Side-chain chemistry of a nanobody against a BrnT family toxin

This site on a BrnT family toxin posed a problem of mixed chemistry. Long, flexible arginines and lysines lay among acidic, aromatic and aliphatic side chains, so a binder had to cover greasy surface while compensating for the water it stripped from charged groups. None of the nanobodies described here was made or assayed, and their structures and binding effects are all predictions.

Target sequence: MTKIAFDASKRLTTLVERGLDMADAAEVFEGDHLTVEDDRFEYGESRYITVGFLAGWMVVLVWTPRGEACRIISMRKANDREQKAYAPRFR

Starting nanobody: EVQLVESGGGLVQPGRSLTLSCAASGFTFSDYDMGWYRQAPGKQRELVAMIIGGGANYADSVKGRFTISRDNAKNSIYLQMNSLRPEDTALYYCAADDSVTLKWDYWGQGTQVTVSS

Backbone model:
């Protein structure tokens, strides 16, 4: 089972503004998903982007490993461009 | 159509401050990571600061002096530049990216910052 960590105030704003709960991110990792490393910046830690599904929506997670947990930095619905790009890879 | 328009550049003396702005249109702003890059003459474009998921990241050369911020209601990002040095002289670019390429697909035309005594 994937352990999930997050900042509590970011969880609240994400839920209010986007209707998505970061605490549910384990469901994304447990279903169909694709993960790539984000190397656009030297973060001093590994950063990953995961595209998967939550409650029937394609979602995009930004996260970093913290021990055995995945610390969720951001969660949002995939935009139209992303849905078109990623949908063929989920079959 | 995606547009990013930078403003706020200028000529300033060392030690002074400037605030850059970047206004975005043509996409759902909150879905995109945003960043500031700069390019000095004869040098490669380099990352200055970026916001991913609301978290700010800074190049070591500007950490403690520059602050990036984001206002989704105004579809804008800002770069507050304090304690400017001559080596900060560059053309500063706003950039936007979603998860598709992770190589910064959209760029503005840039705003010039010149720091000289």
């Amino acid at each position: 089972m994937t352990k999930i960590a997050f900042d509590a105030s970011k969880r609240l704003t994400t839920l209010v503004e986007r209707g998505l709960d970061m605490a549910d991110a384990a469901e994304v990792f447990e279903g169909d998903h694709l993960t790539v490393e984000d190397d656009r910046f030297e973060y001093g830690e590994s950063r990953y982007i995961t595209v998967g599904f939550l409650a029937g929506w394609m979602v995009v997670l930004v996260w970093t490993p913290r021990g055995e947990a995945c610390r969720i930095i951001s969660m949002r619905k995939a935009n139209d461009r992303e849905q078109k790009a990623y949908a063929p890879r989920f079959r | 159509e995606v547009q990013l328009v930078e403003s706020g550049g200028g000529l300033v003396q060392p030690g002074r401050s400037l605030t850059l702005s970047c206004a975005a249109s043509g996409f759902t702003f909150s879905d995109y990571d945003m960043g500031w890059y700069r390019q000095a003459p004869g040098k490669q474009r380099e990352l200055v600061a970026m916001i991913i998921g609301g978290g700010a990241n800074y190049a070591d050369s500007v950490k403690g002096r520059f602050t990036i911020s984001r206002d989704n209601a105004k579809n804008s990002i800002y770069l507050q530049m304090n304690s400017l040095r001559p080596e900060d002289t560059a053309l500063y670019y706003c950039a936007a990216d979603d998860s598709v390429t992770l190589k910064w697909d959209y760029w503005g035309q840039g705003t010039q910052v010149t720091v000289s005594s």

Numbering runs sequentially along each chain and follows no antibody scheme. All mutations were in the binder's three antigen-binding loops, CDR1 to CDR3. Each variant was ranked against the working design, meaning the best one so far.

Round 1 made Asp97Gln and Asp98Gln in CDR3. Asp97 had formed a salt bridge with target Arg40, while Asp98 had paired with target Arg81, hydrogen-bonded to Asn79 and lain against the like-charged Glu82. Predicted affinity fell sharply, and no reliable binding pose emerged. Removing two charge pairs was the likely cause, though their shares could not be separated.

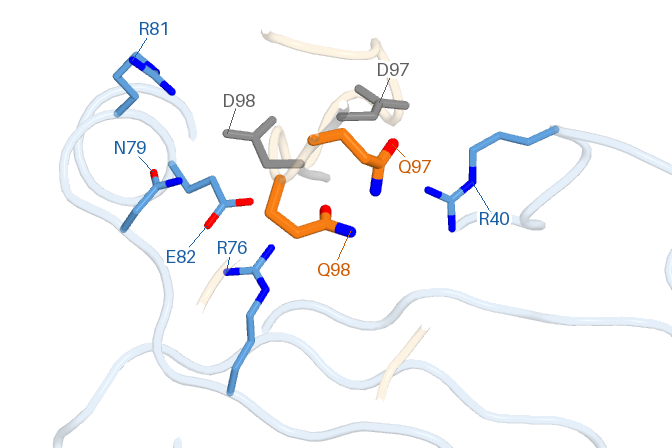
Asp97Gln and Asp98Gln near target Arg40, Asn79, Arg81 and Glu82, with old side chains gray, new ones orange and target residues blue. The close-ups each come from a single predicted structure, whose polar contacts are dashed; some don't hold up in repeat predictions, and the text doesn't count them.

Round 2 tried Asn57Ser in CDR2, where the asparagine had rested against target Phe41 and Tyr43. Predicted affinity was essentially unchanged, and Asn57 stayed. Serine reached only Phe41, suggesting that this position's contact with Tyr43 was worth little.

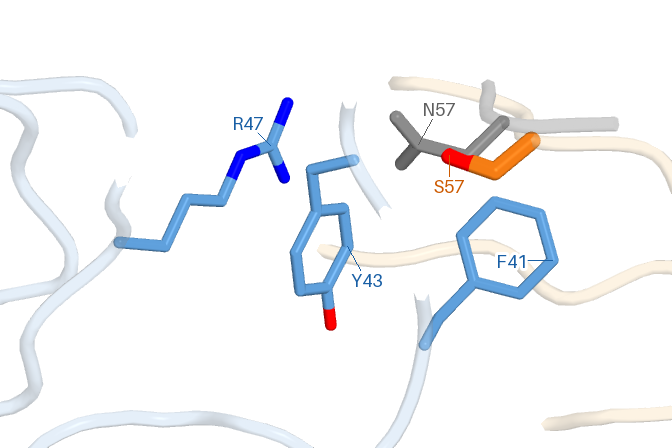
Asn57Ser beside target Phe41, Tyr43 and Arg47.

Round 3 combined Met50Ala and Ile52Val in CDR2. Met50 had leaned on target Arg40 and Phe41, and Ile52 had only grazed target Asp38, Arg40 and Tyr43. Predicted affinity rose, and both mutations entered the working design. Ala50 made no lasting contact, while Val52 settled against Tyr43. Smaller side chains may have let the loop seat better, but neither mutation was tested alone.

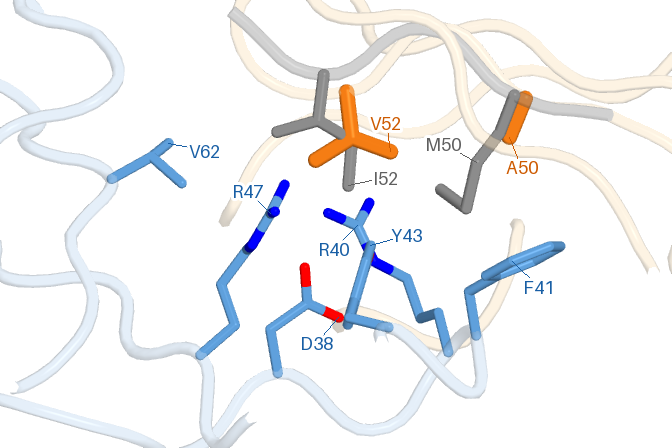
Met50Ala and Ile52Val among target Asp38, Arg40, Phe41 and Tyr43.

Round 4 introduced Val52Ile along with Ser99Leu and Asp105Gly in CDR3. Val52 had touched target Tyr43, Ser99 had hydrogen-bonded to target Glu82 and Tyr86, and Asp105 had paired with target Arg81. The predicted loss was large, leaving no dependable pose. Giving up a hydroxyl and a salt bridge plausibly loosened CDR3.

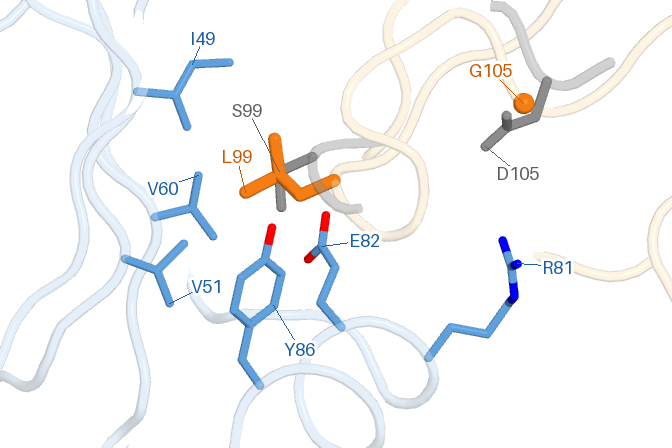
Ser99Leu and Asp105Gly with target Arg81, Glu82 and Tyr86.

Round 5 joined Asn57Asp to the CDR3 mutations Val100Lys and Leu102Ile. On the target, Asn57 had contacted Phe41 and Tyr43; Val100 had met Arg81, Glu82 and Ala85; and Leu102 had covered Val36, Arg40 and Ile49. Predicted affinity was much lower, and the binder could not be placed with confidence. Repulsion between the new lysine and Arg81 was one possible cause.

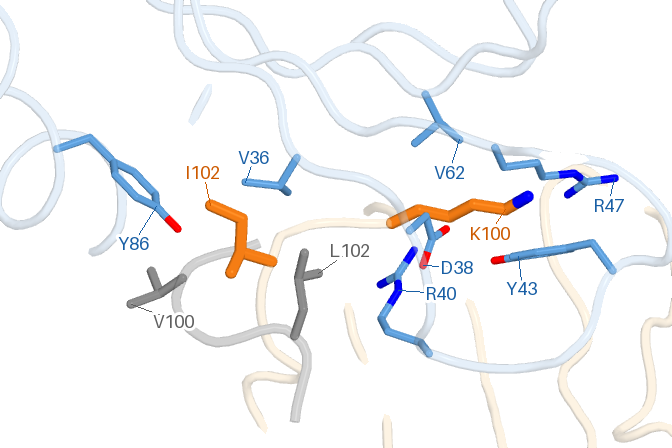
Val100Lys and Leu102Ile with target Val36, Asp38, Arg40 and Tyr86.

Round 6 tested Val100Ile alone, at the contact with the target helix bearing Arg81, Glu82 and Ala85. Predicted affinity fell. Isoleucine touched the same residues, while binder Tyr32 gained a hydrogen bond to Arg81 and binder Asp31 left target Asn79. These contacts did not clearly explain the loss, though the extra carbon may have nudged the binder out of place.

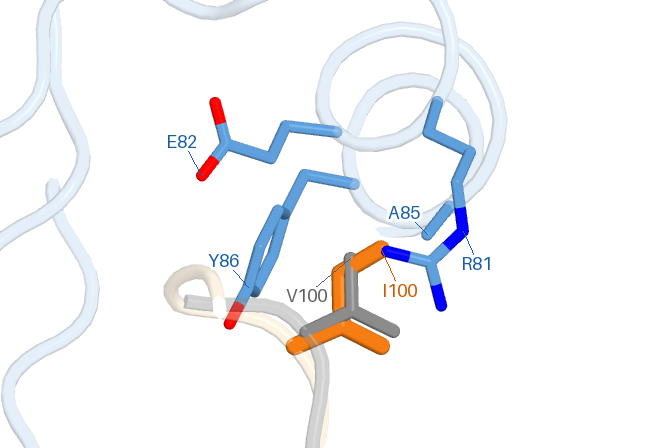
Val100Ile against target Arg81, Glu82, Ala85 and Tyr86.

Round 7 paired Gly54Trp in CDR2 with Asp97Tyr. The glycine had brushed target Lys10, and the aspartate had held target Arg40. The result was a predicted loss. In a shifted pose, Trp54 met target Ser74 and Tyr97 lay against Arg40 without a salt bridge. Despite some new contacts, the hydrogen bonds from binder Asp31 to target Arg76 and from binder Asp98 to target Asn79 disappeared. Either added bulk or lost charge could have been responsible.

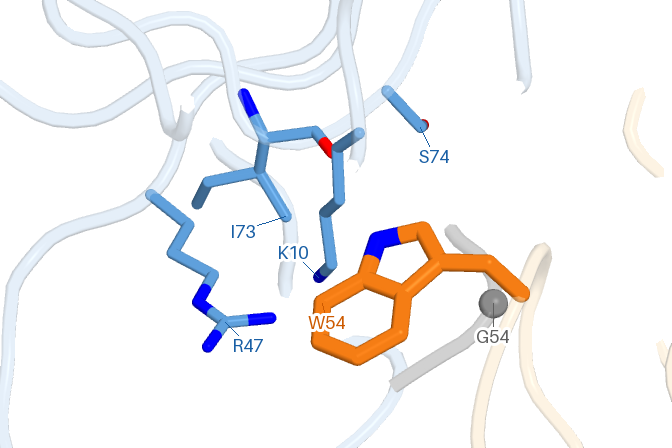
Gly54Trp near target Lys10, Arg47, Ile73 and Ser74.

Round 8 made Gly53Asp in CDR2 and Asp97Val. The backbone of Gly53 had hydrogen-bonded to target Lys10, and Asp97 had paired with target Arg40. Predicted affinity dropped steeply, with no trustworthy pose. Valine could not offset the arginine's charge, a plausible cause, and the effect of Gly53Asp itself could not be read from this pair.

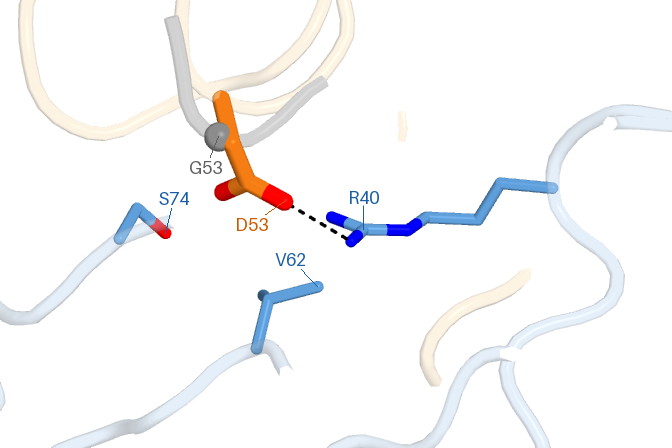
Gly53Asp with target Arg40, Val62 and Ser74.

Round 9 altered CDR3 with Leu102Tyr, Trp104Ser and Tyr106Asp. Leu102 had lain on target Val36, Arg40 and Ile49, Trp104 had also flanked Arg40, and Tyr106 had skimmed target Arg81. A large predicted loss followed, and the pose was uncertain. Enlarging one neighbor of Arg40 while shrinking another may have spoiled the packing around it.

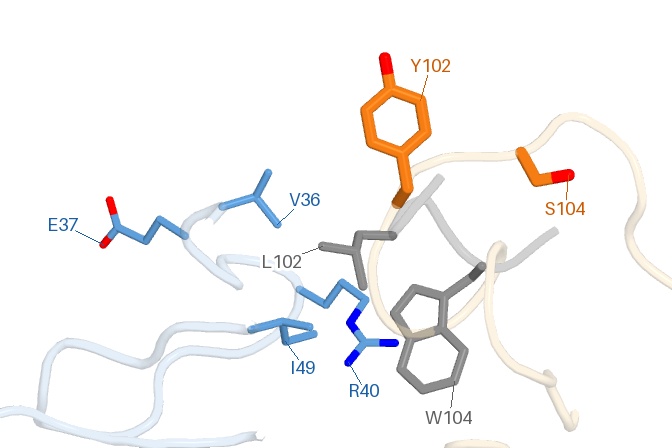
Leu102Tyr and Trp104Ser, laid onto the earlier design's pose, near target Val36, Arg40 and Ile49.

Round 10 tried Ser99Gly. The serine had bonded to target Glu82 and Tyr86 through its backbone, and to Glu82 through its hydroxyl. Predicted affinity was far lower, and the complex had no convincing geometry. Glycine lacks the hydroxyl and frees the backbone, so serine probably both gripped the target and steadied the loop.

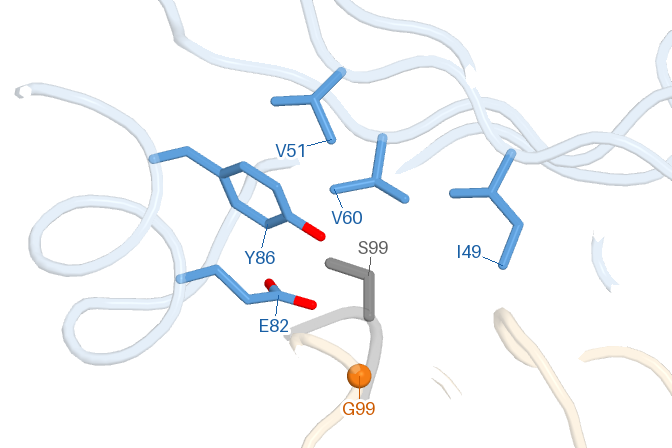
Ser99Gly near target Val60, Glu82 and Tyr86.

Round 11 brought Ala50Met, Gly55Asp and Tyr58Leu into CDR2. Neither Ala50 nor Gly55 had kept a steady contact, and Tyr58 had scarcely reached target Phe41. Predicted affinity was higher, and all three joined the working design. Asp55 formed a salt bridge with target Arg47 and touched Ile73, Met50 met target Arg40, and Leu58 stayed peripheral. Binder Val52 moved from target Tyr43 to Val62. The new charge pair was a reasonable explanation, although methionine packing could also have contributed.

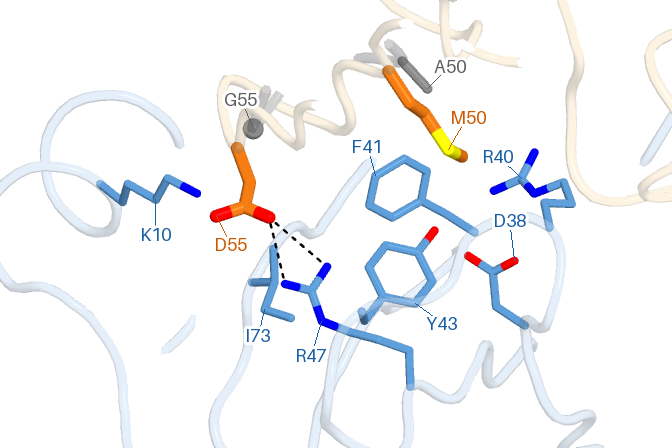
Ala50Met and Gly55Asp with target Arg40, Phe41, Arg47 and Ile73.

Round 12 applied Asp97Pro and Asp98Ile to the partners of target Arg40 and Arg81. Predicted affinity fell a long way, and no pose could be trusted. As in round 1, the missing carboxylates were the likely reason, and proline may also have distorted the loop.

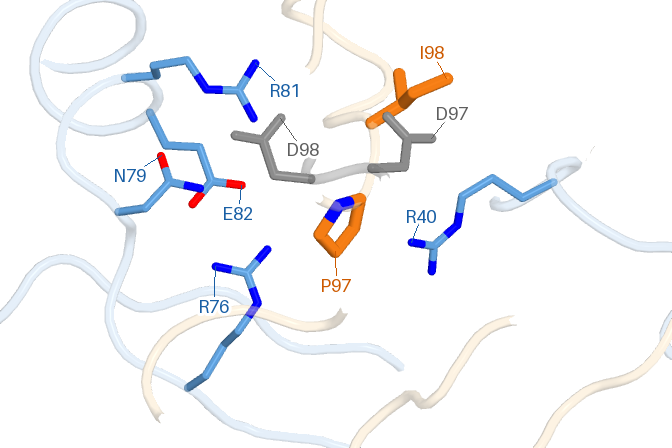
Asp97Pro and Asp98Ile near target Arg40, Asn79 and Arg81.

Round 13 placed Asn57Trp at the contact with target Phe41 and Tyr43. Predicted affinity was lower. Tryptophan kept both neighbors and reached target Arg47, and binder Asp55 gained a salt bridge to target Lys10. The contacts left the loss unexplained, a reminder that touching more residues need not mean a better fit.

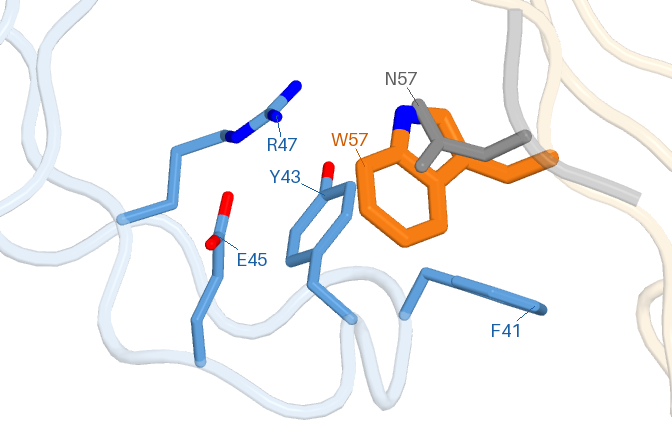
Asn57Trp beside target Phe41, Tyr43, Glu45 and Arg47.

Round 14 made Gly53Asp alone. In the working design, this glycine only lightly touched target Lys10, Ile73 and Ser74. The predicted gain was large, and the mutation was kept. Asp53 formed salt bridges with target Lys10 and Arg18 and a hydrogen bond to Ser74, so one carboxylate apparently satisfied a whole polar cluster. This pointed to Asp97Val as the trouble in round 8, although CDR2 had also changed since then.

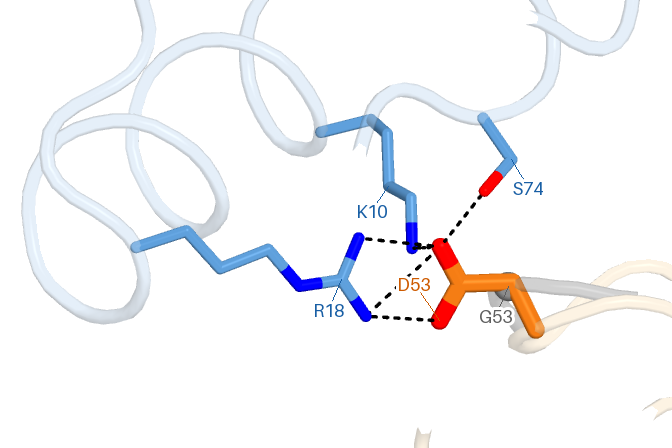
Gly53Asp with target Lys10, Arg18 and Ser74.

Round 15 combined Met50Ala, Val52Ile and Ser99Asp. On the target, Met50 had by then rested on Phe41 and Tyr43, Val52 had touched Val62, and Ser99 had bonded to Glu82 and Tyr86. Predicted affinity fell heavily. Ala50 hardly reached Phe41, and Ile52 turned to Tyr43. Asp99 paired with target Arg40 and Arg76 but sat against Glu82 without serine's hydrogen bonds. Repulsion and lost packing may have outweighed the new salt bridges.

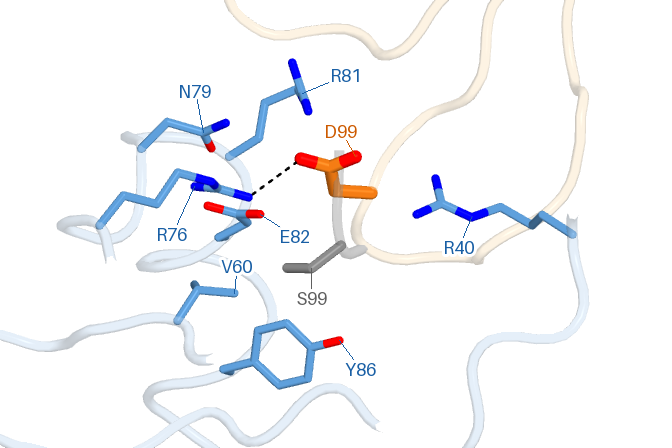
Ser99Asp among target Arg40, Arg76, Glu82 and Tyr86.

Round 16 tried Asp31Phe in CDR1 with Tyr106Met. Asp31 had touched target Asn79 and made a backbone hydrogen bond to Arg76, while Tyr106 had grazed target Arg81. The predicted loss was large. Phe31 lay along target Asn79, Asp80 and Arg81 without that bond, Met106 found no steady partner, and binder Asp53 lost its packing against target Lys10. An aromatic ring probably suited this polar patch poorly, though it was not tested separately.

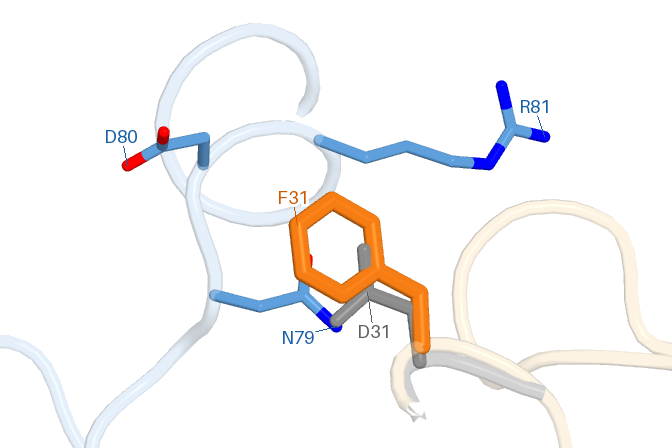
Asp31Phe near target Asn79, Asp80 and Arg81, with the old binder laid onto the new pose.

Round 17 made Asp31Glu, Asp97Arg and Tyr106Pro. Asp31 had engaged target Arg76 and Asn79, Asp97 had paired with target Arg40, and Tyr106 had lain just within reach of target Arg81. Predicted affinity was much lower. Glu31 kept only Asn79, Arg97 paired with target Asp38, and Pro106 made no stable contact. The replacement salt bridge apparently could not make up for the bonds lost to Arg40 and Arg76.

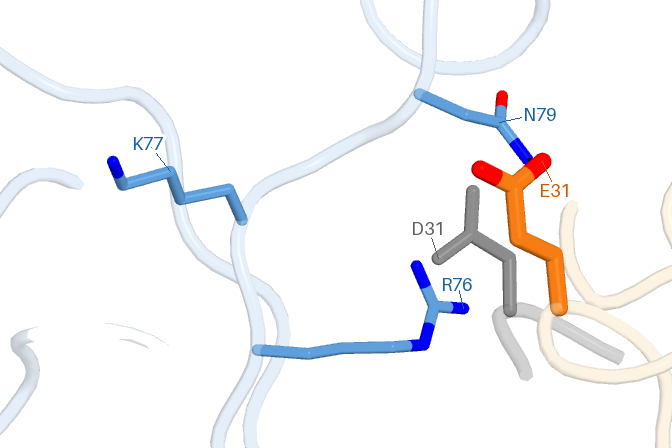
Asp31Glu near target Arg76, Lys77 and Asn79.

Round 18 introduced Val52Asp, Val100Trp and Leu102Gln. On the target, Val52 had covered Val62, Val100 the helix around Glu82, and Leu102 both Arg40 and Ile49. Predicted affinity dropped sharply. Asp52 paired with target Arg47 but approached the like-charged Asp38, Trp100 moved to a patch including target Val36, Val51 and Tyr86, and Gln102 bonded to the target backbone. Binder Asp53 lost its salt bridge to target Lys10. Replacing three compact hydrophobic residues probably disturbed the wider fit.

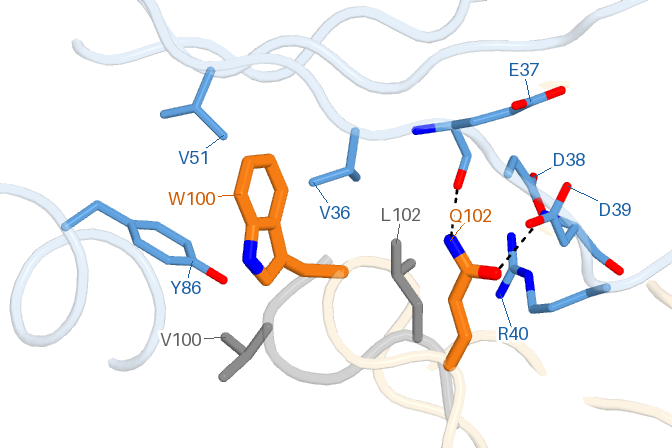
Val100Trp and Leu102Gln with target Val36, Glu37, Asp39, Arg40 and Tyr86.

Round 19 paired Ser30Glu in CDR1 with Asn57Arg. Ser30 had made glancing contact with target Arg18 and Arg76, and Asn57 had lain on target Phe41 and Tyr43. The outcome was a large predicted loss. Glu30 found no lasting partner, and Arg57 bonded to the backbone of target Tyr43 and Glu45 but came close to Arg47. That repulsion may have unseated the loops, since binder Asp31, Met50 and Val52 each lost a contact.

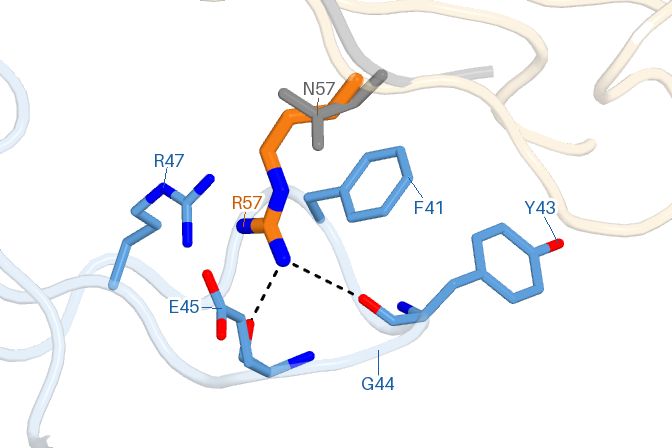
Asn57Arg beside target Phe41, Tyr43, Glu45 and Arg47.

The best design overall was the one from round 14. It differed from the start by Ile52Val, Gly53Asp, Gly55Asp and Tyr58Leu, and had far higher predicted affinity and a confidently modelled interface.

Final nanobody: EVQLVESGGGLVQPGRSLTLSCAASGFTFSDYDMGWYRQAPGKQRELVAMIVDGDANLADSVKGRFTISRDNAKNSIYLQMNSLRPEDTALYYCAADDSVTLKWDYWGQGTQVTVSS

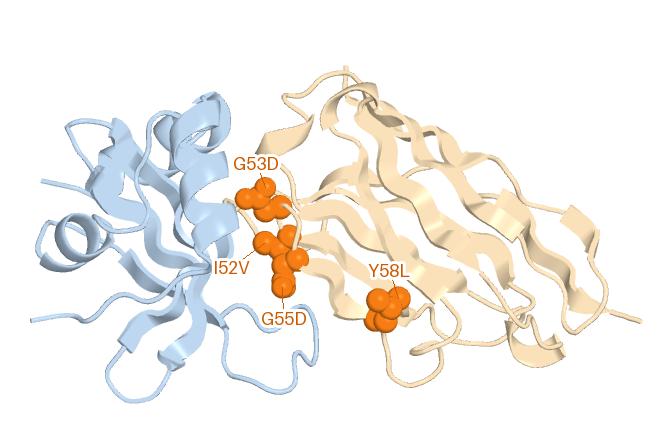
The whole final complex, with the target pale blue, the binder pale orange and side chains that differ from the start as orange spheres.

The predictions favored short acidic side chains placed directly against the target's basic residues. The clearest case was binder Asp53, facing target Lys10, Arg18 and Ser74. Binder Asp33 and Asp97 held target Arg40, binder Asp98 and Asp105 held target Arg81, and binder Asp55 met target Arg47, though none of these five was tested alone. Every variant that replaced Asp97 had lower predicted affinity.

Between those charges, the predictions favored a binder with serine at 99 for hydrogen bonding, valine at 100, and Asp31 with its backbone bond to target Arg76. Binder Leu47, Met50, Val52, Leu102 and Trp104 supplied hydrophobic packing, and position 57 accepted a small polar residue, either asparagine or serine. The predictions disfavored extra bulk at binder positions 57 and 100 and glycine at 99. On the weaker evidence of combined mutations, they also argued against new acids beside target Asp38 or Glu82 and new positive charges beside the target's arginines.